Researcher: The target is a DUF1413 domain-containing protein from Listeria booriae.

Target sequence: MITLNELVAKCDTLDSQQKFRCRDLVAAVDWNREKRGKRIKIGSNFFDLVEAGEIEGVKALEKDSQNAQVYIKE

Starting minibinder: SEMEREAIRKLIEQAKEVLKNKGKISEDEAKEDLRRIVKAALEVLGEDEDPKRLNTIENMDIEALVHAVERGIKKLEEILEQ

The two are predicted to dock like this:
């Protein structure tokens, strides 16, 4: 099961200027295993933490061409 | 100053108490307590001037608020270690 804390911790492993989506922070098999409702909820919570300034060095960018929220590690 | 450090210690204690008791009260009451802690931490950190951040906090789910409080505690403890 994917957790909000797991996603936040993975941000510490990213290189400066690396762009990512929430799904990029975990193995594809683990992301695809989760129900759509859980993926939406954890993604929304991650976005809120970023917008509240609670994930250091991470900023939200515009959504990509597939309407997925993109972030950048600064 | 020693006055600021004592205020930080009290806020940490309050934050831990709110986290401990969140399951003993309604979710709406727990969210309000957690929001107060997050906002108080922002004031201590000098980060309370960003209205976008404050608005986000008002709309956060309980799971995000708990994470924010836990990180707030860690940041405040780091200040006391300096």
């Amino acid at each position: 099961m994917i957790t909000l804390n797991e996603l936040v911790a993975k941000c510490d492993t990213l290189d400066s200027q690396q762009k990512f989506r929430c799904r990029d922070l975990v193995a594809a098999v683990d992301w695809n295993r989760e129900k759509r409702g859980k993926r939406i909820k954890i993604g929304s919570n991650f976005f809120d933490l970023v917008e509240a300034g609670e994930i250091e060095g991470v900023k939200a960018l515009e959504k990509d061409s597939q309407n997925a929220q993109v972030y950048i590690k600064e | 100053s020693e006055m600021e450090r004592e205020a930080i210690r009290k806020l940490i204690e309050q934050a831990k108490e709110v986290l401990k008791n969140k399951g003993k009260i309604s979710e709406d009451e727990a969210k309000e307590d957690l929001r107060r802690i997050v906002k108080a931490a922002l004031e201590v950190l000098g980060e309370d001037e960003d209205p976008k951040r404050l608005n986000t906090i008002e709309n956060m789910d309980i799971e995000a608020l708990v994470h924010a409080v836990e990180r707030g505690i860690k940041k405040l403890e780091e200040i006391l270690e300096q």

Modeller: None of these binders has been made or tested, so structures and outcomes alike are predictions.

Researcher: Does T56Y make this binder stickier to the target?

Modeller: No, it is predicted to be less sticky. Binder T56, on helix 3, nestles against target D48, E51 and A52. With tyrosine the binder's placement becomes uncertain, perhaps because the ring is too bulky.

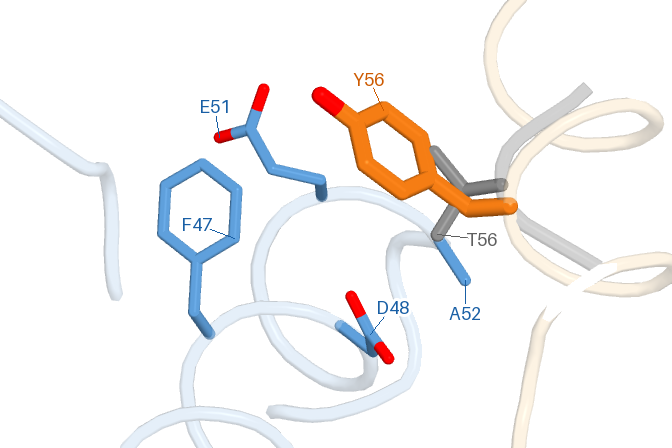
T56Y near target F47, D48, E51 and A52, with the old side chain gray, the new orange and the target blue. Dashes in these pictures mark polar contacts in a single prediction; the text follows the consensus of the predictions, so the two can differ.

Researcher: Does the H67R, A68N mutant retain less affinity than the incumbent, our best design so far?

Modeller: Yes, far less is predicted. On helix 4, binder H67 hydrogen-bonds to target N5 and touches V8 and L49, while binder A68 meets target E54. The mutant has no reliable docking; arginine's charge may suit those hydrophobic neighbours poorly.

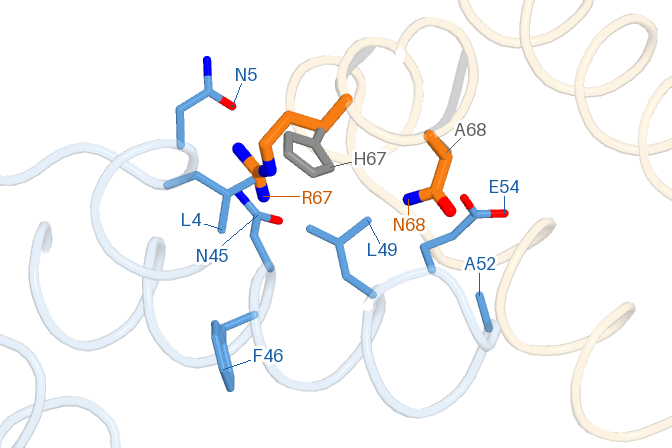
H67R and A68N overlaid on the earlier pose, near target N5, L49 and E54.

Researcher: Verdict on A64R with K75A?

Modeller: Strongly detrimental, as modelled. Binder A64, on helix 4, sits against target N45 and L49, whereas binder K75 only grazes target E56. No convincing complex emerges, and crowding by the long arginine is one possible cause.

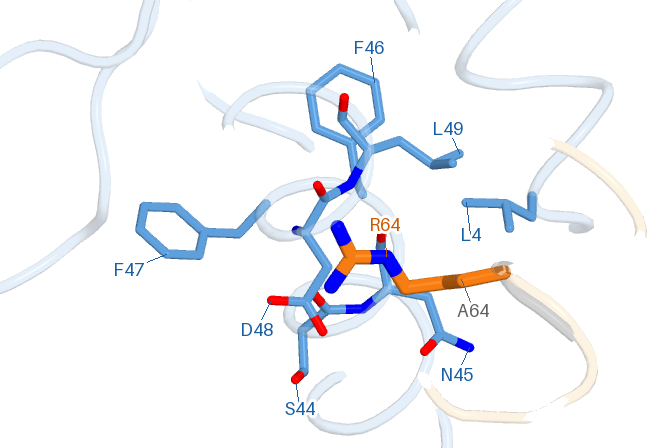
A64R overlaid on the earlier pose, near target L4, N45, D48 and L49.

Researcher: What consequence do K52H and R53G have for binding?

Modeller: Predicted binding becomes much weaker. On helix 3, binder K52 forms a salt bridge with target E51, and binder R53 leans on target A52. Glycine removes a side chain and may loosen the helix, but the mutant cannot be placed reliably, and neither mutation is isolated here.

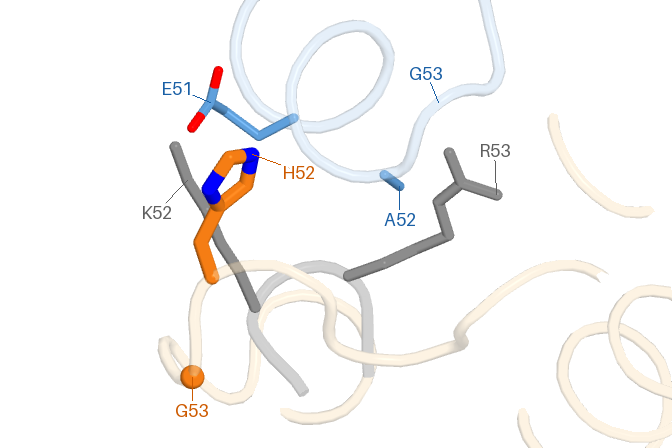
K52H and R53G overlaid on the earlier pose, near target E51, A52 and G53.

Researcher: Do A64T and R71W make this a better binder?

Modeller: No, a far worse one is expected. Binder R71, on helix 4, touches target E54 and hydrogen-bonds to its backbone. Tryptophan may not reproduce that bond, and branched threonine may crowd target N45 and L49, though the new geometry is uncertain.

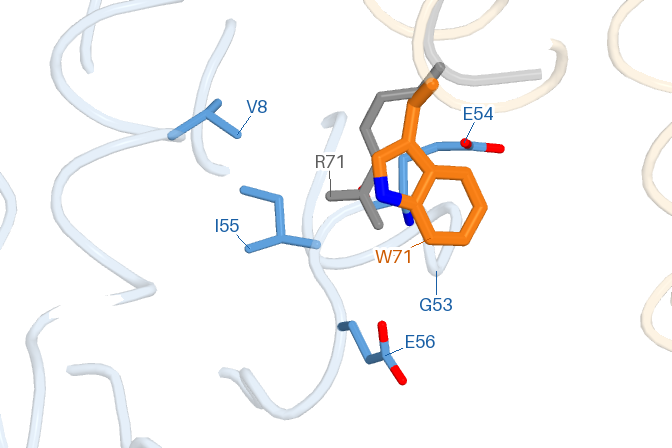
R71W near target V8, G53, E54 and E56.

Researcher: Do R53M, M60E, E63K and A64P make the binder stickier?

Modeller: No, much less sticky, by prediction. In the binder's loop, M60 rests on target D48, and just beyond, binder E63 hydrogen-bonds to target N45. The mutant's contacts are unresolved, but glutamate could repel target D48, and proline could distort helix 4.

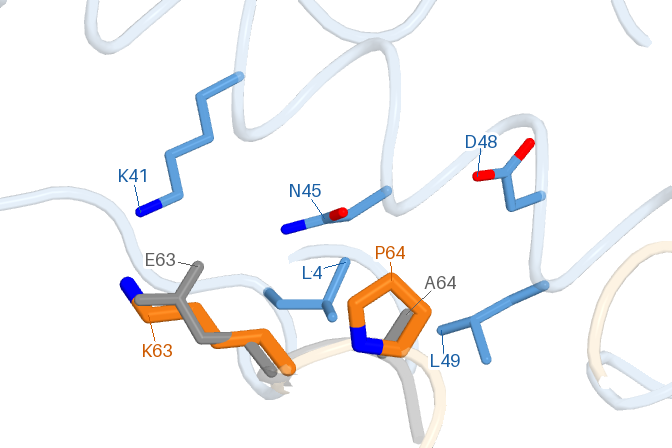
A64P and E63K overlaid on the earlier pose, near target K41, N45 and L49.

Researcher: Does the K20A, H67F mutant retain less affinity than the incumbent?

Modeller: No, it is predicted to hold far more, and both mutations carry forward. Binder position 67 gives up its hydrogen bond to target N5, but phenylalanine lies against target L4 as well as N5, V8 and L49. A nonpolar ring plausibly suits this largely hydrophobic patch. Binder position 20, on helix 1, makes no lasting contact either way, so H67F is the likelier cause, though it is not isolated.

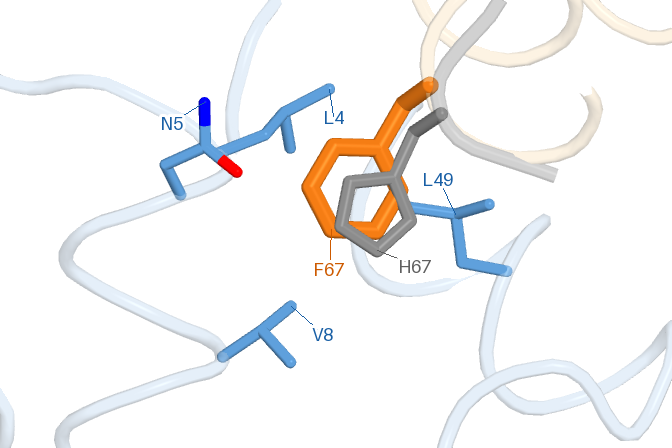
H67F near target L4, N5, V8 and L49.

Researcher: Verdict on D61E, E63R, F67Y and A68N?

Modeller: Heavily detrimental in the prediction. Binder loop residue D61 pairs with target K41, and lengthening it may disturb that salt bridge. Arginine could repel the same lysine, and tyrosine brings a hydroxyl to the hydrophobic patch. Without a dependable structure, these remain guesses.

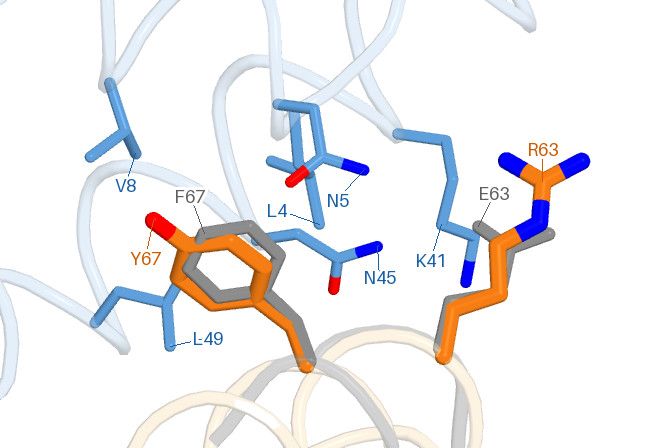
F67Y and E63R overlaid on the earlier pose, near target L4, V8, K41 and L49.

Researcher: What do I57L and K75I do to binding?

Modeller: Computed binding becomes weaker. Binder position 57, on helix 3, loses a faint contact with target A52, and the incumbent's salt bridge from K75 to target E56 disappears. Binder R71 gains packing and a salt bridge with target E54, apparently not enough to compensate.

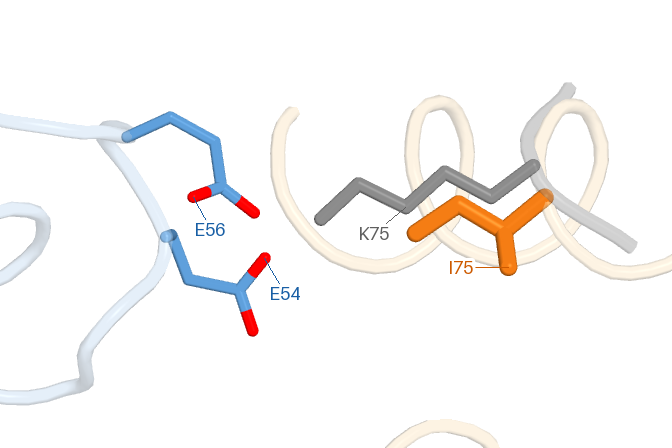
K75I near target E54 and E56.

Researcher: Do N59G and M60F make a better binder?

Modeller: No, a worse one, as modelled. Binder F60 reaches beyond target D48 to L49, A52 and E54, and binder D61 gains a hydrogen bond to target N45. However, binder K52 and T56 both let go of target E51. The ring may shift the binder, or glycine may loosen the end of helix 3.

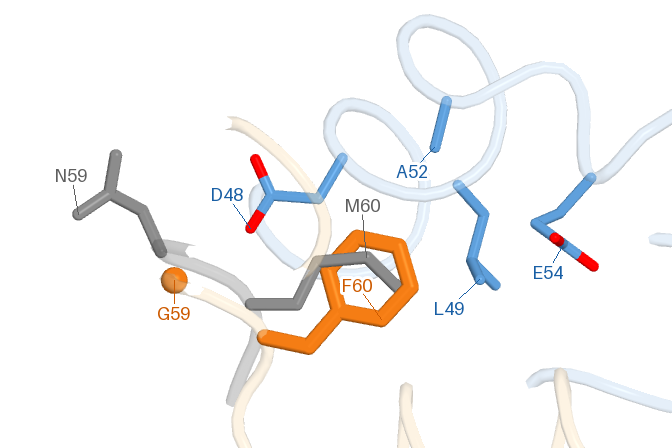
M60F and N59G near target D48, L49, A52 and E54.

Researcher: Is the binder stickier with T56N and M60K?

Modeller: No, it is expected to be far less sticky. Both original side chains press against target D48, and the mutant finds no clear seat. Its more polar replacements may pack poorly, even though lysine complements the aspartate's charge.

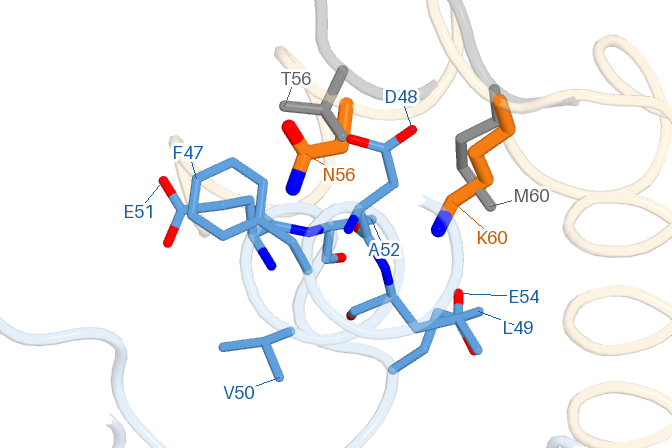
T56N and M60K overlaid on the earlier pose, near target D48, L49, E51 and A52.

Researcher: Does the E13A mutant retain less affinity than the incumbent?

Modeller: No, predicted affinity is about the same. Neither side chain at this helix 1 position steadily engages the target. The incumbent keeps E13.

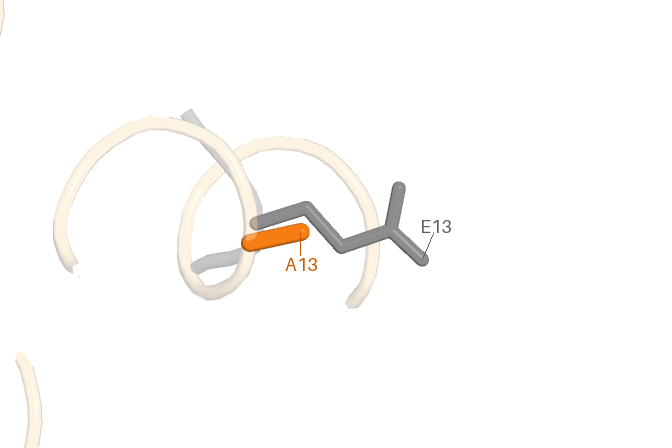
E13A, with no target residue close enough to draw.

Researcher: Verdict on R53E?

Modeller: Strongly detrimental, by prediction. The binder's new glutamate still touches target A52, but binder R71 loses a salt bridge to target E56. Repulsion from nearby target E51 and E54 may contribute, since the contacts alone hardly explain so large a drop.

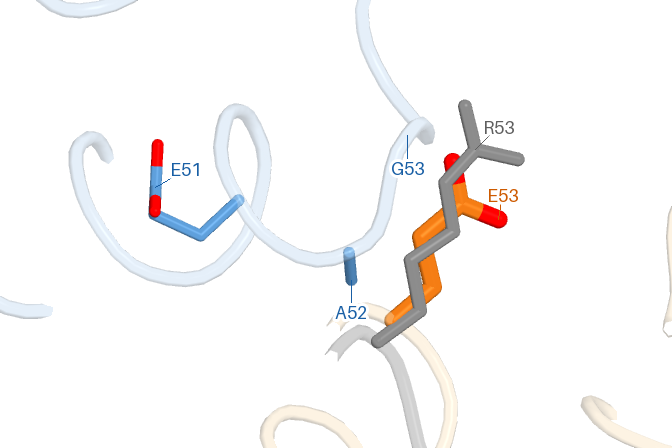
R53E near target E51, A52 and G53.

Researcher: What consequence does K52H alone have?

Modeller: Predicted binding becomes stronger, and this mutant becomes the incumbent. Histidine trades the salt bridge with target E51 for a hydrogen bond and packing, while binder R53 gains contact with target G53. The compact ring may fit more snugly. This suggests R53G drove the earlier pair's decline, although the background differed.

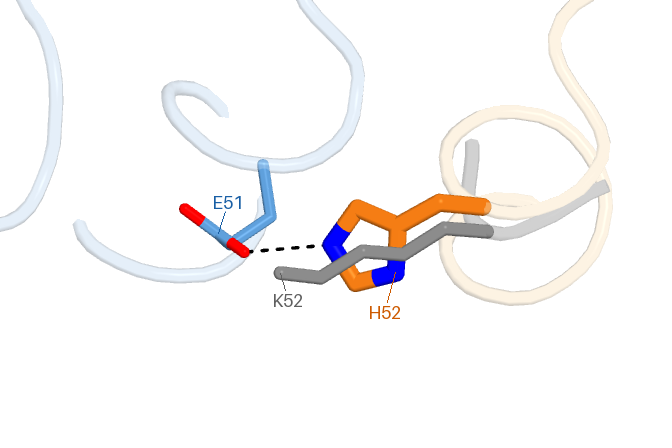
K52H beside target E51.

Researcher: Do A15G, K39L, E63D and K75R make a better binder?

Modeller: Yes, in the prediction, and all four carry forward. Binder positions 15 and 39, on helices 1 and 2, have no stable target contact, and position 63 still only brushes target L4, K41 and N45. Binder position 75 loses its bridge to target E56, so that bridge seems dispensable. Meanwhile binder M60 reaches target L49, and binder R71 gains packing and a salt bridge with target E54. No single mutation can take the credit.

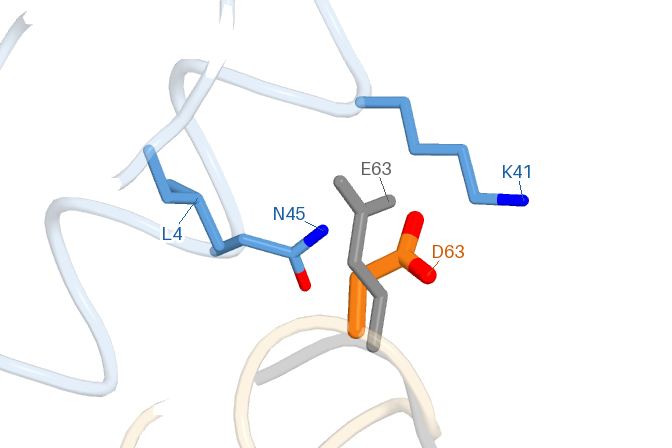
E63D near target L4, K41 and N45.

Researcher: Do A68E and E70L make the binder stickier?

Modeller: No, far less sticky, as computed. Binder A68 lies against target E54, while binder E70 only skims target N5. The mutant's position is uncertain, but a larger, negative side chain facing target E54 could both crowd and repel it.

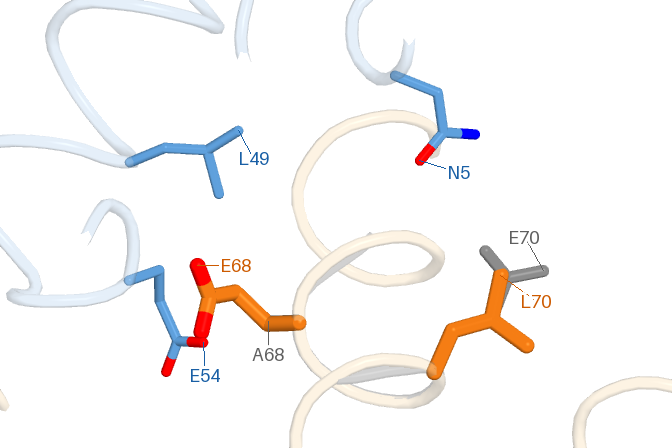
A68E and E70L overlaid on the earlier pose, near target N5, L49 and E54.

Researcher: Does the V38R, H52E, R53A, A64I mutant retain less affinity than the incumbent?

Modeller: Yes, far less is expected. Binder V38, on helix 2, scarcely reaches target E54, but binder R53 now hydrogen-bonds to the backbone of target A52, which alanine's side chain cannot do. Glutamate may repel target E51, and isoleucine may crowd target N45 and L49. No trustworthy complex separates these possibilities.

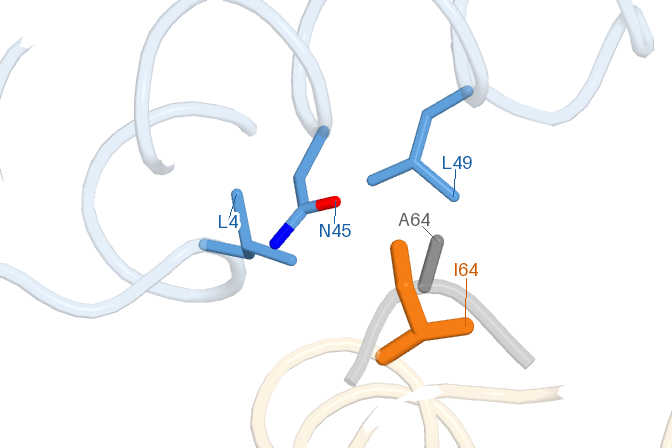
A64I near target L4, N45 and L49.

Researcher: Do R53F, D63E, A68N and R71N make a better binder?

Modeller: No, a much worse one is predicted. The binder's R53 and R71 hydrogen-bond to the target backbone at A52 and E54. Phenylalanine's ring cannot donate such a bond and asparagine may fall short, though the mutant's arrangement is unclear.

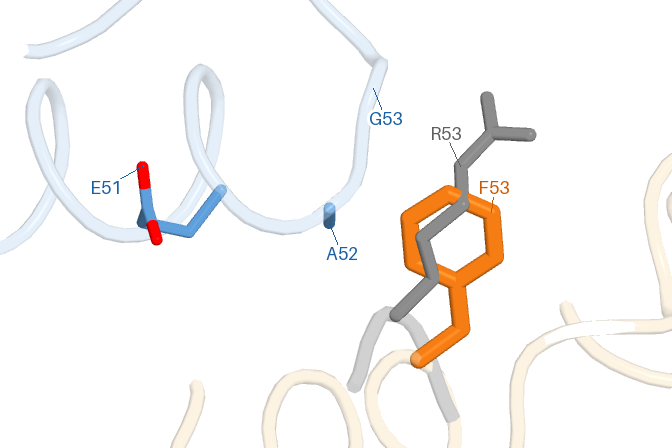
R53F overlaid on the earlier pose, near target E51, A52 and G53.

Researcher: Which design is best overall?

Modeller: The one carrying A15G, K20A, K39L, K52H, E63D, H67F and K75R. It is predicted to bind far better than the start, with a confidently modelled interface.

Final sequence: SEMEREAIRKLIEQGKEVLANKGKISEDEAKEDLRRIVLAALEVLGEDEDPHRLNTIENMDIDALVFAVERGIKRLEEILEQ

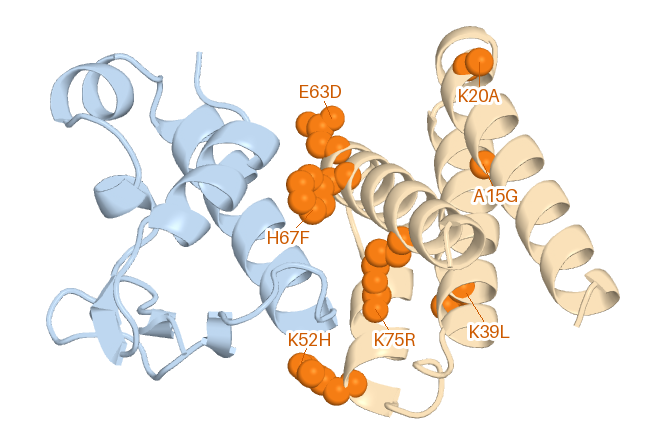
The final complex, with the target pale blue, the binder pale orange and side chains that differ from the start as orange spheres.

Researcher: What does this target want from a binder?

Modeller: The predictions favor a nonpolar ring at binder position 67, against target N5, V8 and L49, and histidine at binder position 52, against target E51. They favor keeping binder R53 and R71 for the target backbone at A52 and E54, and binder D61 for target K41. Binder T56 and M60 supply packing around target D48, while small alanines at binder positions 64 and 68 fit against target N45, L49 and E54.

They disfavor glutamate at binder position 53 and tyrosine at 56. Enlarging binder A64 or A68, or replacing binder M60, also looks unfavorable, though that evidence comes only from combined mutations.